Scientist: How does a small helical binder grip a surface where greasy side chains lie among polar groups that need partners once water is displaced? That is the problem posed by this site on a trafficking protein particle complex subunit from Komagataella.

The target sequence is MKVLSLYLLNKSGGLIYQRDFNPESNGINKLSSNDYLITAGTLHSIHAIVAGLTPPVLYPIQENQTGNQNQTGLFQVETEKFNLFIYQTLTGLKIISIVQKGVSQETATRFMANVHSIYSDYVMKNPFYTLDMPIKCQLFSNKVLLLSEAS

The starting binder, a 92-residue minibinder, is SRAYREALQLFAELWEDLMFGEDDGESPAEILRQARRVARELFKEYVKNGRDREALKRYIEENSGRWSKKLGRFLKKYADKFVKLFDAMANQ

Here is the predicted structure of the unmutated complex.
């Protein structure tokens, strides 16, 4: 499996981690930090943008209107050049993988589940990490790189 | 929801163009901001004109000079997918 890019978004749509893998050899444009922030915010807002034409309910509209989507969920979108996978955890963390065409849903799901495990072990269990803030842990970055290469 | 899936597809197509397309010096963040505003403008025009697909396509052609070059090309390329999105939004 060839992973092109990885994004982690907190439950509020904040970008807490972003990485392009081998961008020069994969032909990935160099975007600014602000570009990635706006991209993540746009992705987070899509549900609210399209729901803005629906009359308001008595309570806030949730991104997942079915009970099954309030647990672990996976979305897949294919474009001409890549597959986009979105893996949402029970706590609202979104793990977004952009992968080469031809990568199976099973393979991409395994990668993102392993990313979530690394996040849980090396970020969330770090007592000095402030929840929902950018990940600065080099060990996390190194583990994610090794995971991307093992595929 | 169908509107969500169509919007996510279009977003992914724009994201692909930002990641892999030509870097013509336009700010990706500004293109994304403009895309939100123009999409709402196009939806209003589409509904106002009775959901006329060809009128929407003409509106895009006639107004593309007002937008960033990348966004104008994107809207022309994916006009039919925007019609799908707008129909889904209008039906909900």
């Amino acid at each position: 499996m060839k992973v092109l890019s990885l994004y982690l978004l907190n439950k509020s749509g904040g970008l807490i981690y972003q990485r392009d893998f081998n961008p020069e050899s994969n032909g990935i444009n160099k975007l600014s930090s602000n570009d990635y922030l706006i991209t993540a915010g746009t992705l987070h807002s899509i549900h609210a943008i399209v729901a803005g034409l629906t009359p308001p309910v008595l309570y806030p509209i949730q991104e997942n209107q079915t009970g099954n989507q309030n647990q672990t969920g996976l979305f897949q979108v294919e474009t001409e050049k890549f597959n986009l996978f979105i893996y949402q955890t029970l706590t609202g963390l979104k793990i977004i993988s952009i992968v080469q065409k031809g990568v199976s849903q099973e393979t991409a799901t395994r990668f993102m589940a392993n990313v979530h495990s690394i996040y849980s072990d090396y970020v969330m269990k770090n007592p000095f990490y402030t929840l929902d803030m950018p990940i600065k842990c080099q060990l996390f970055s190194n583990k994610v790189l090794l995971l991307s290469e093992a595929s | 929801s169908r509107a969500y899936r169509e919007a996510l597809q279009l977003f992914a197509e724009l994201w692909e163009d930002l990641m892999f397309g030509e870097d013509d010096g336009e700010s990706p963040a500004e293109i994304l901001r403009q895309a939100r505003r123009v999409a709402r403008e196009l939806f209003k025009e589409y509904v106002k004109n009775g959901r006329d697909r060809e009128a929407l396509k003409r509106y895009i052609e006639e107004n593309s000079g007002r937008w960033s070059k990348k966004l104008g090309r994107f809207l022309k390329k994916y006009a039919d997918k925007f019609v799908k999105l707008f129909d889904a939004m209008a039906n909900q």

Colleague: Every structure and binding outcome here is computed, not measured. The binder's first helix lies across target helix and strand residues and reaches the loops around N29 and K81. Its second helix runs beside target D35, I38 and T42.

Scientist: How does predicted affinity change with the binder replacements M19L and R36Q?

Colleague: It holds steady, so the starting design remains the current lead. Leucine in the first helix trades target I98 for L31 while keeping I28 and the backbone hydrogen bonds to N29. Glutamine in the second helix preserves arginine's contacts with target T42 and I49, including the hydrogen bond to T42, suggesting that the charge is dispensable.

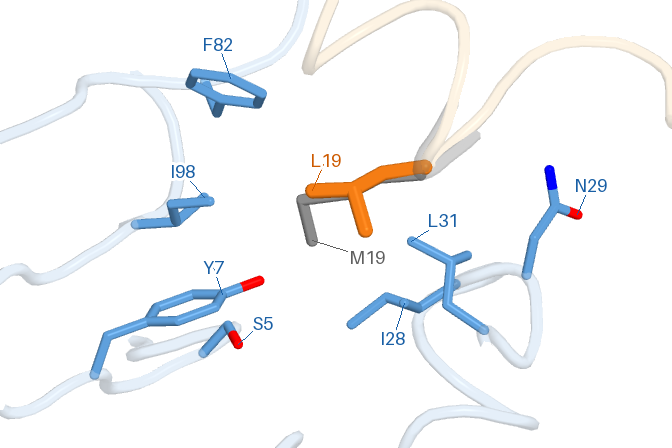
M19L near target I28, N29, L31 and I98, with the old side chain gray, the new one orange and target residues blue. Throughout, dashed lines are the polar contacts of just the one model drawn; some don't hold up in repeat predictions, and the text doesn't count them.

Scientist: Are A3L and Y4K, early in the first helix, favourable or unfavourable for binding?

Colleague: Unfavourable, by prediction, so the mutant is dropped. Leucine touches target V50, as alanine does. Lysine hydrogen-bonds to target H47 and reaches F75, but gives up tyrosine's contact with I46. A flexible, charged chain may cover this patch less well than a ring, though either replacement could be responsible.

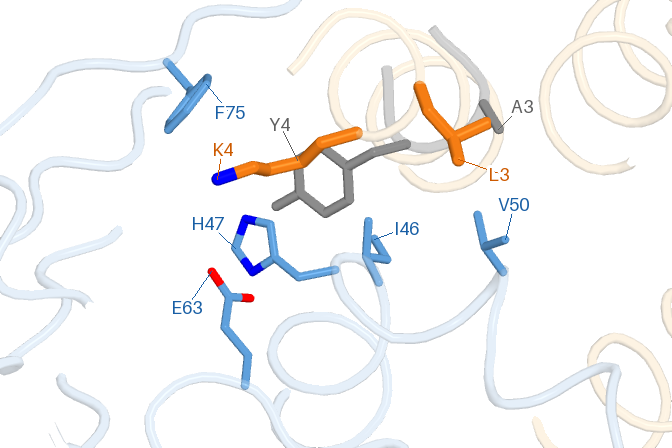
A3L and Y4K beside target I46, H47, V50 and F75.

Scientist: What is the expected outcome of M19I with F20S, at that helix's far end?

Colleague: Likely comparable to the current lead, which stays. Isoleucine exchanges target I28 and I98 for L31 and F82, retaining the backbone bonds to N29. Phenylalanine rests against target G27, I28, K81 and F82, whereas serine only grazes that area. Losing the ring costs surprisingly little in this pairing.

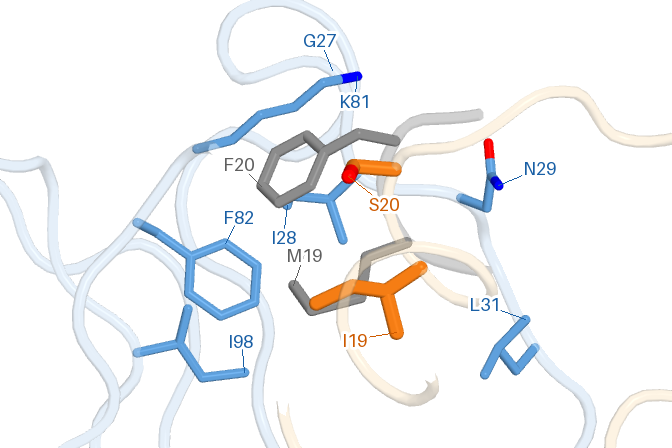
M19I and F20S among target G27, I28, N29, L31, K81 and F82.

Scientist: Do L32V and R36I, in the second helix, raise binding?

Colleague: They don't; predicted binding is flat, and neither is kept. Valine stays against target I38 and swaps T39 for T42. Isoleucine still meets target T42 and I49 but cannot form arginine's hydrogen bond, so that bond appears optional here.

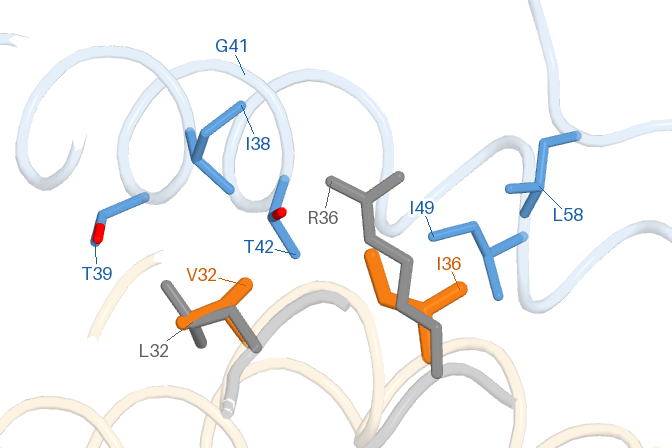
L32V and R36I facing target I38, T39, T42 and I49.

Scientist: Do W15Y and R36Q reduce the binder's hold on the target?

Colleague: No, the modelled hold becomes firmer, and this mutant becomes the current lead. Tyrosine, in the first helix, keeps tryptophan's contacts with target Y7, T39 and I98, adds F82 and hydrogen-bonds to Y7. Glutamine keeps the bond to target T42 but loses I49. A ring tipped with a hydroxyl plausibly suits this partly polar hollow. R36Q's earlier appearance in a neutral mutant points toward tyrosine, without isolating it.

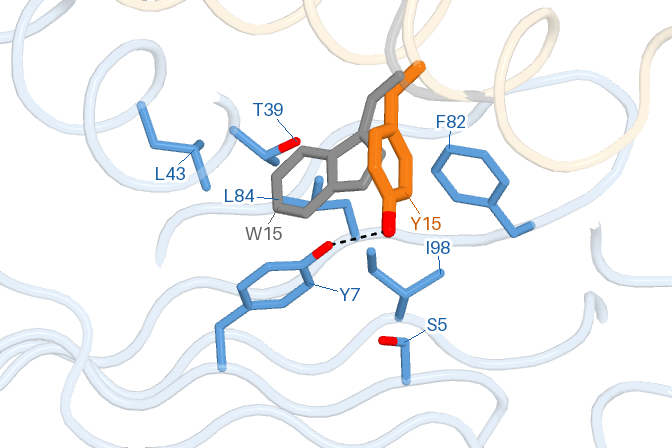
W15Y surrounded by target Y7, T39, F82 and I98.

Scientist: Which binds more strongly, the current lead or a mutant adding L18I and A35F?

Colleague: The mutant appears stronger in the predictions and takes over as the current lead. Isoleucine, in the first helix, retains leucine's backbone bond to target N29 and gains contact with L31. In the second helix, alanine has no steady partner, while phenylalanine reaches target T42. Both may bury more nonpolar surface, so the credit cannot be divided.

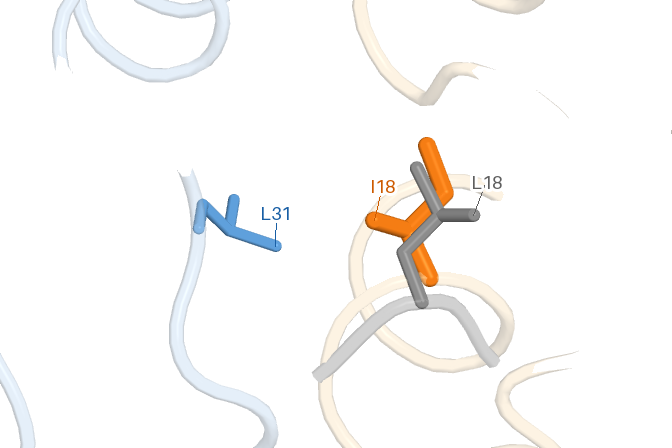
L18I next to target L31.

Scientist: What happens to predicted affinity with S64A and D87E?

Colleague: It stays level, and the current lead stands. These positions, in the third and fourth helices, make no steady target contact before or after. Binder Q92 loses its hydrogen bond to the target V50 backbone, at no evident cost.

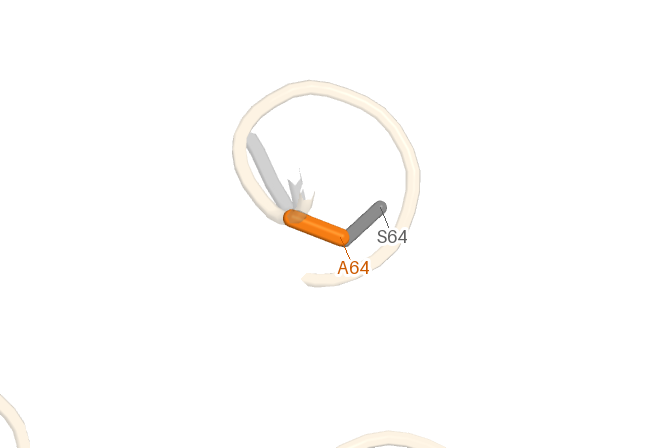
S64A, with no target residue close enough to be drawn.

Scientist: Is A12F with L32I favourable or unfavourable?

Colleague: Unfavourable for predicted binding, so both are discarded. Alanine in the first helix sits against target F82; phenylalanine instead reaches L43 and L84, while binder L8 and Q9 lose contact with target V77. Isoleucine keeps leucine's contacts with target I38 and T39 and adds T42. The bulky ring may nudge the first helix out of place, though the pairing leaves that uncertain.

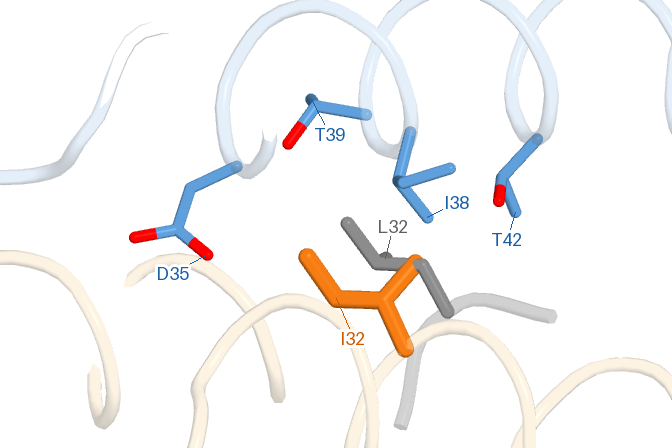
L32I alongside target I38, T39 and T42.

Scientist: How should R33I with Y59K compare with the current lead?

Colleague: Predicted binding is about the same, and neither carries forward. Isoleucine in the second helix touches target I38 just as arginine does, a contact that presumably needs only hydrocarbon. Position 59, in the third helix, has no lasting target contact with either side chain.

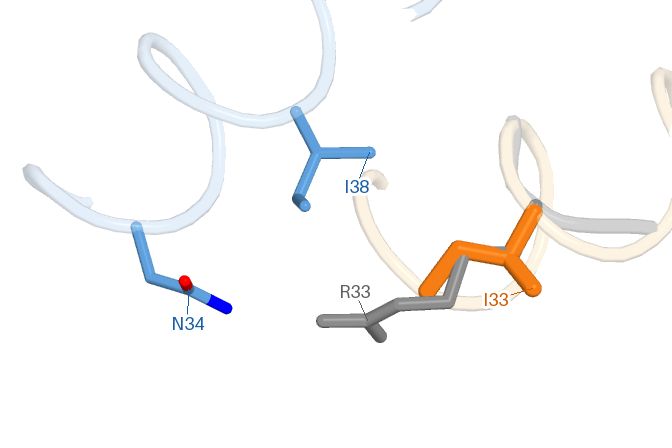
R33I near target N34 and I38.

Scientist: Do R5M and E13K, both in the first helix, strengthen binding?

Colleague: They don't; computed binding is unchanged, and so is the current lead. Methionine settles against target F75, which arginine only brushes, while lysine loosens glutamate's contact with target T79. Either the effects cancel or both positions matter little.

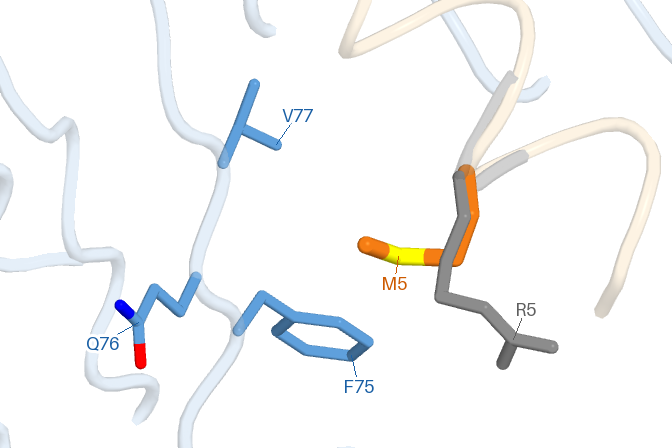
R5M beside target F75, Q76 and V77.

Scientist: Do E16N and F35S loosen the hold?

Colleague: Yes, the predicted hold is reduced, so the mutant is set aside. Glutamate in the first helix hydrogen-bonds to target T79 and the backbone of E80 and K81, despite E80's like charge. The shorter, neutral asparagine still touches target K81 and F82 but loses those bonds. Serine also forfeits phenylalanine's contact with target T42. Either loss could explain the decline.

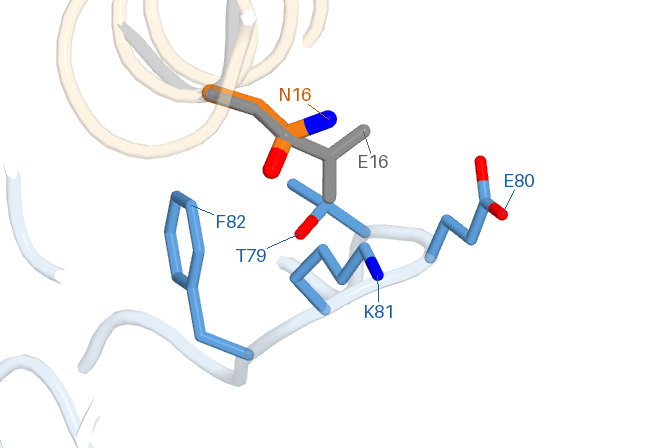
E16N at the target loop of T79, E80, K81 and F82.

Scientist: Rank Y4E with M19Q against the current lead.

Colleague: The current lead is predicted to bind more strongly and stays. Glutamate abandons tyrosine's contacts with target I46, H47 and F75, touching V50 instead. Glutamine keeps methionine's contacts with target I28, L31 and N29, and adds a hydrogen bond to the N29 backbone. Both mutants lacking binder Y4 fare worse, which suggests the ring matters, although each carries another replacement.

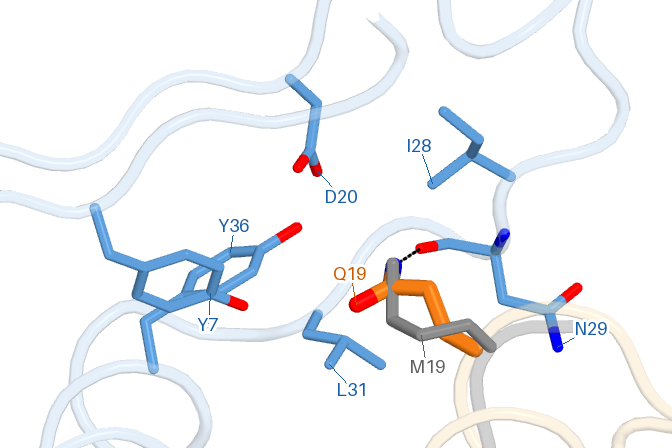
M19Q near target I28, N29 and L31.

Scientist: How does predicted affinity respond to F43Y and D52S?

Colleague: It holds steady, and neither replacement is kept. Binder position 43, in the second helix, and 52, in a loop, lack steady target contacts in both designs, so the altered polar groups apparently have nothing to engage.

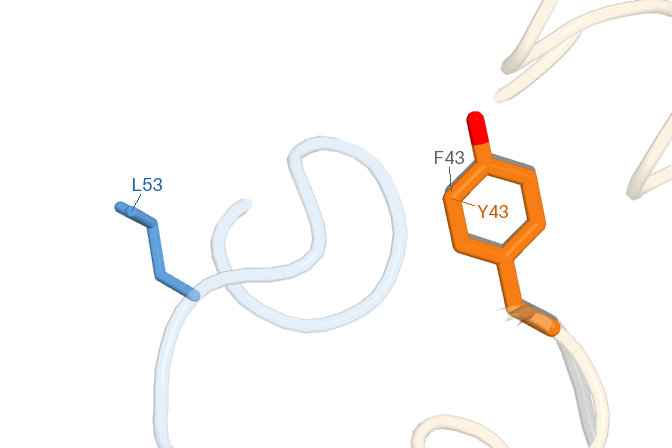
F43Y with target L53.

Scientist: Do A29W and R33S, in the second helix, favour binding?

Colleague: They are predicted to be unfavourable, and the current lead remains. Tryptophan keeps alanine's backbone bond to target D35 and its contact with I38, but trades the close fit against D35 for N34. Serine still touches target I38, and binder I18 loses target L31. Crowding by tryptophan is possible, but the contacts don't clearly explain the drop.

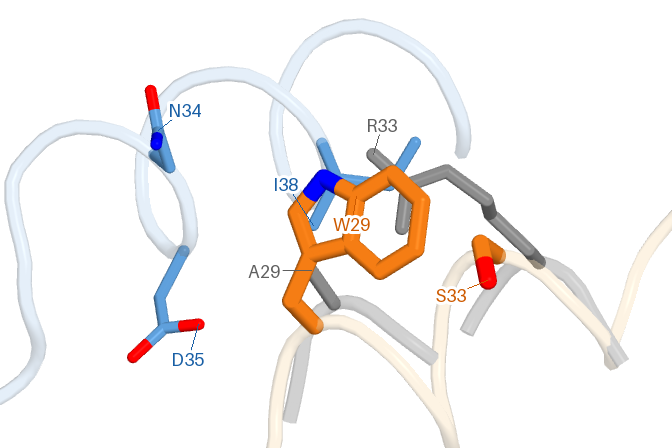
A29W and R33S beside target N34, D35 and I38.

Scientist: What is expected from F11Q and A12S, in the middle of the first helix?

Colleague: Binding is likely far weaker than the current lead's, so neither is kept. Phenylalanine nestles against target T42, L43 and I46; glutamine gains hydrogen bonds to T42 but loses L43. Serine only skims target F82, where alanine sits snugly, and binder Y15 loses F82 too. Burying polar groups in this greasy centre probably costs more than the new bonds repay.

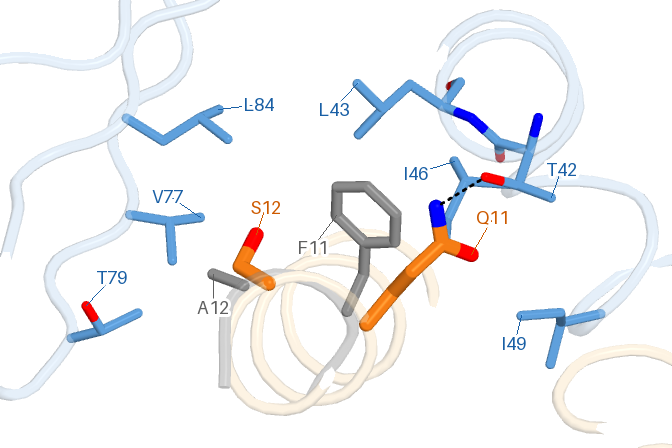
F11Q and A12S facing target T42, L43, I46, V77, T79 and L84.

Scientist: Which design comes out best overall?

Colleague: The one carrying W15Y, L18I, A35F and R36Q, which has a confidently modelled interface and is predicted to bind better than the start.

Its sequence is SRAYREALQLFAELYEDIMFGEDDGESPAEILRQFQRVARELFKEYVKNGRDREALKRYIEENSGRWSKKLGRFLKKYADKFVKLFDAMANQ

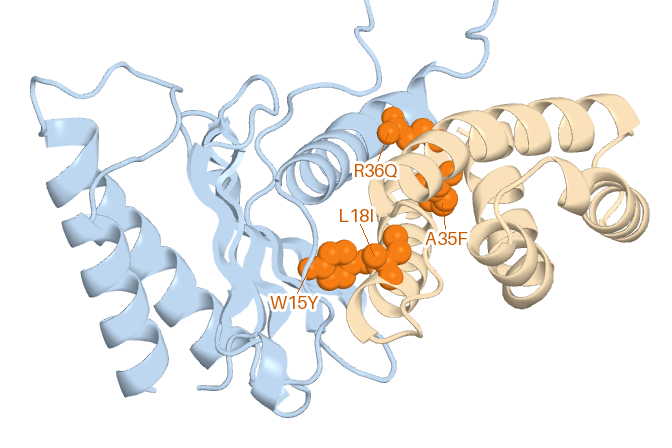
The whole final complex, with the target pale blue, the binder pale orange and side chains that differ from the start as orange spheres.

Scientist: What does this target want from a binder?

Colleague: Since the replacements come in pairs, each preference is an inference. The predictions favour a first helix with a nonpolar core: an aromatic ring at 4 against target I46, H47 and F75, phenylalanine at 11 against L43 and I46, and a small alanine at 12 against F82. Binder L8, never varied, covers target V77 and I86.

They also favour well-placed polar partners: tyrosine at 15 for target Y7, and glutamate at 16 for the loop around T79. Isoleucine at 18 and phenylalanine at 35 extend the nonpolar contact to target L31 and T42. Backbone bonds to target N29 and D35 persist throughout, while binder positions 19, 32 and 36 tolerate some variation.

The predictions argue against charge at 4, polar side chains at 11 and 12 together and, more tentatively, bulky rings at 12 or 29. Above all, avoid trading well-fitted nonpolar contact for an extra hydrogen bond.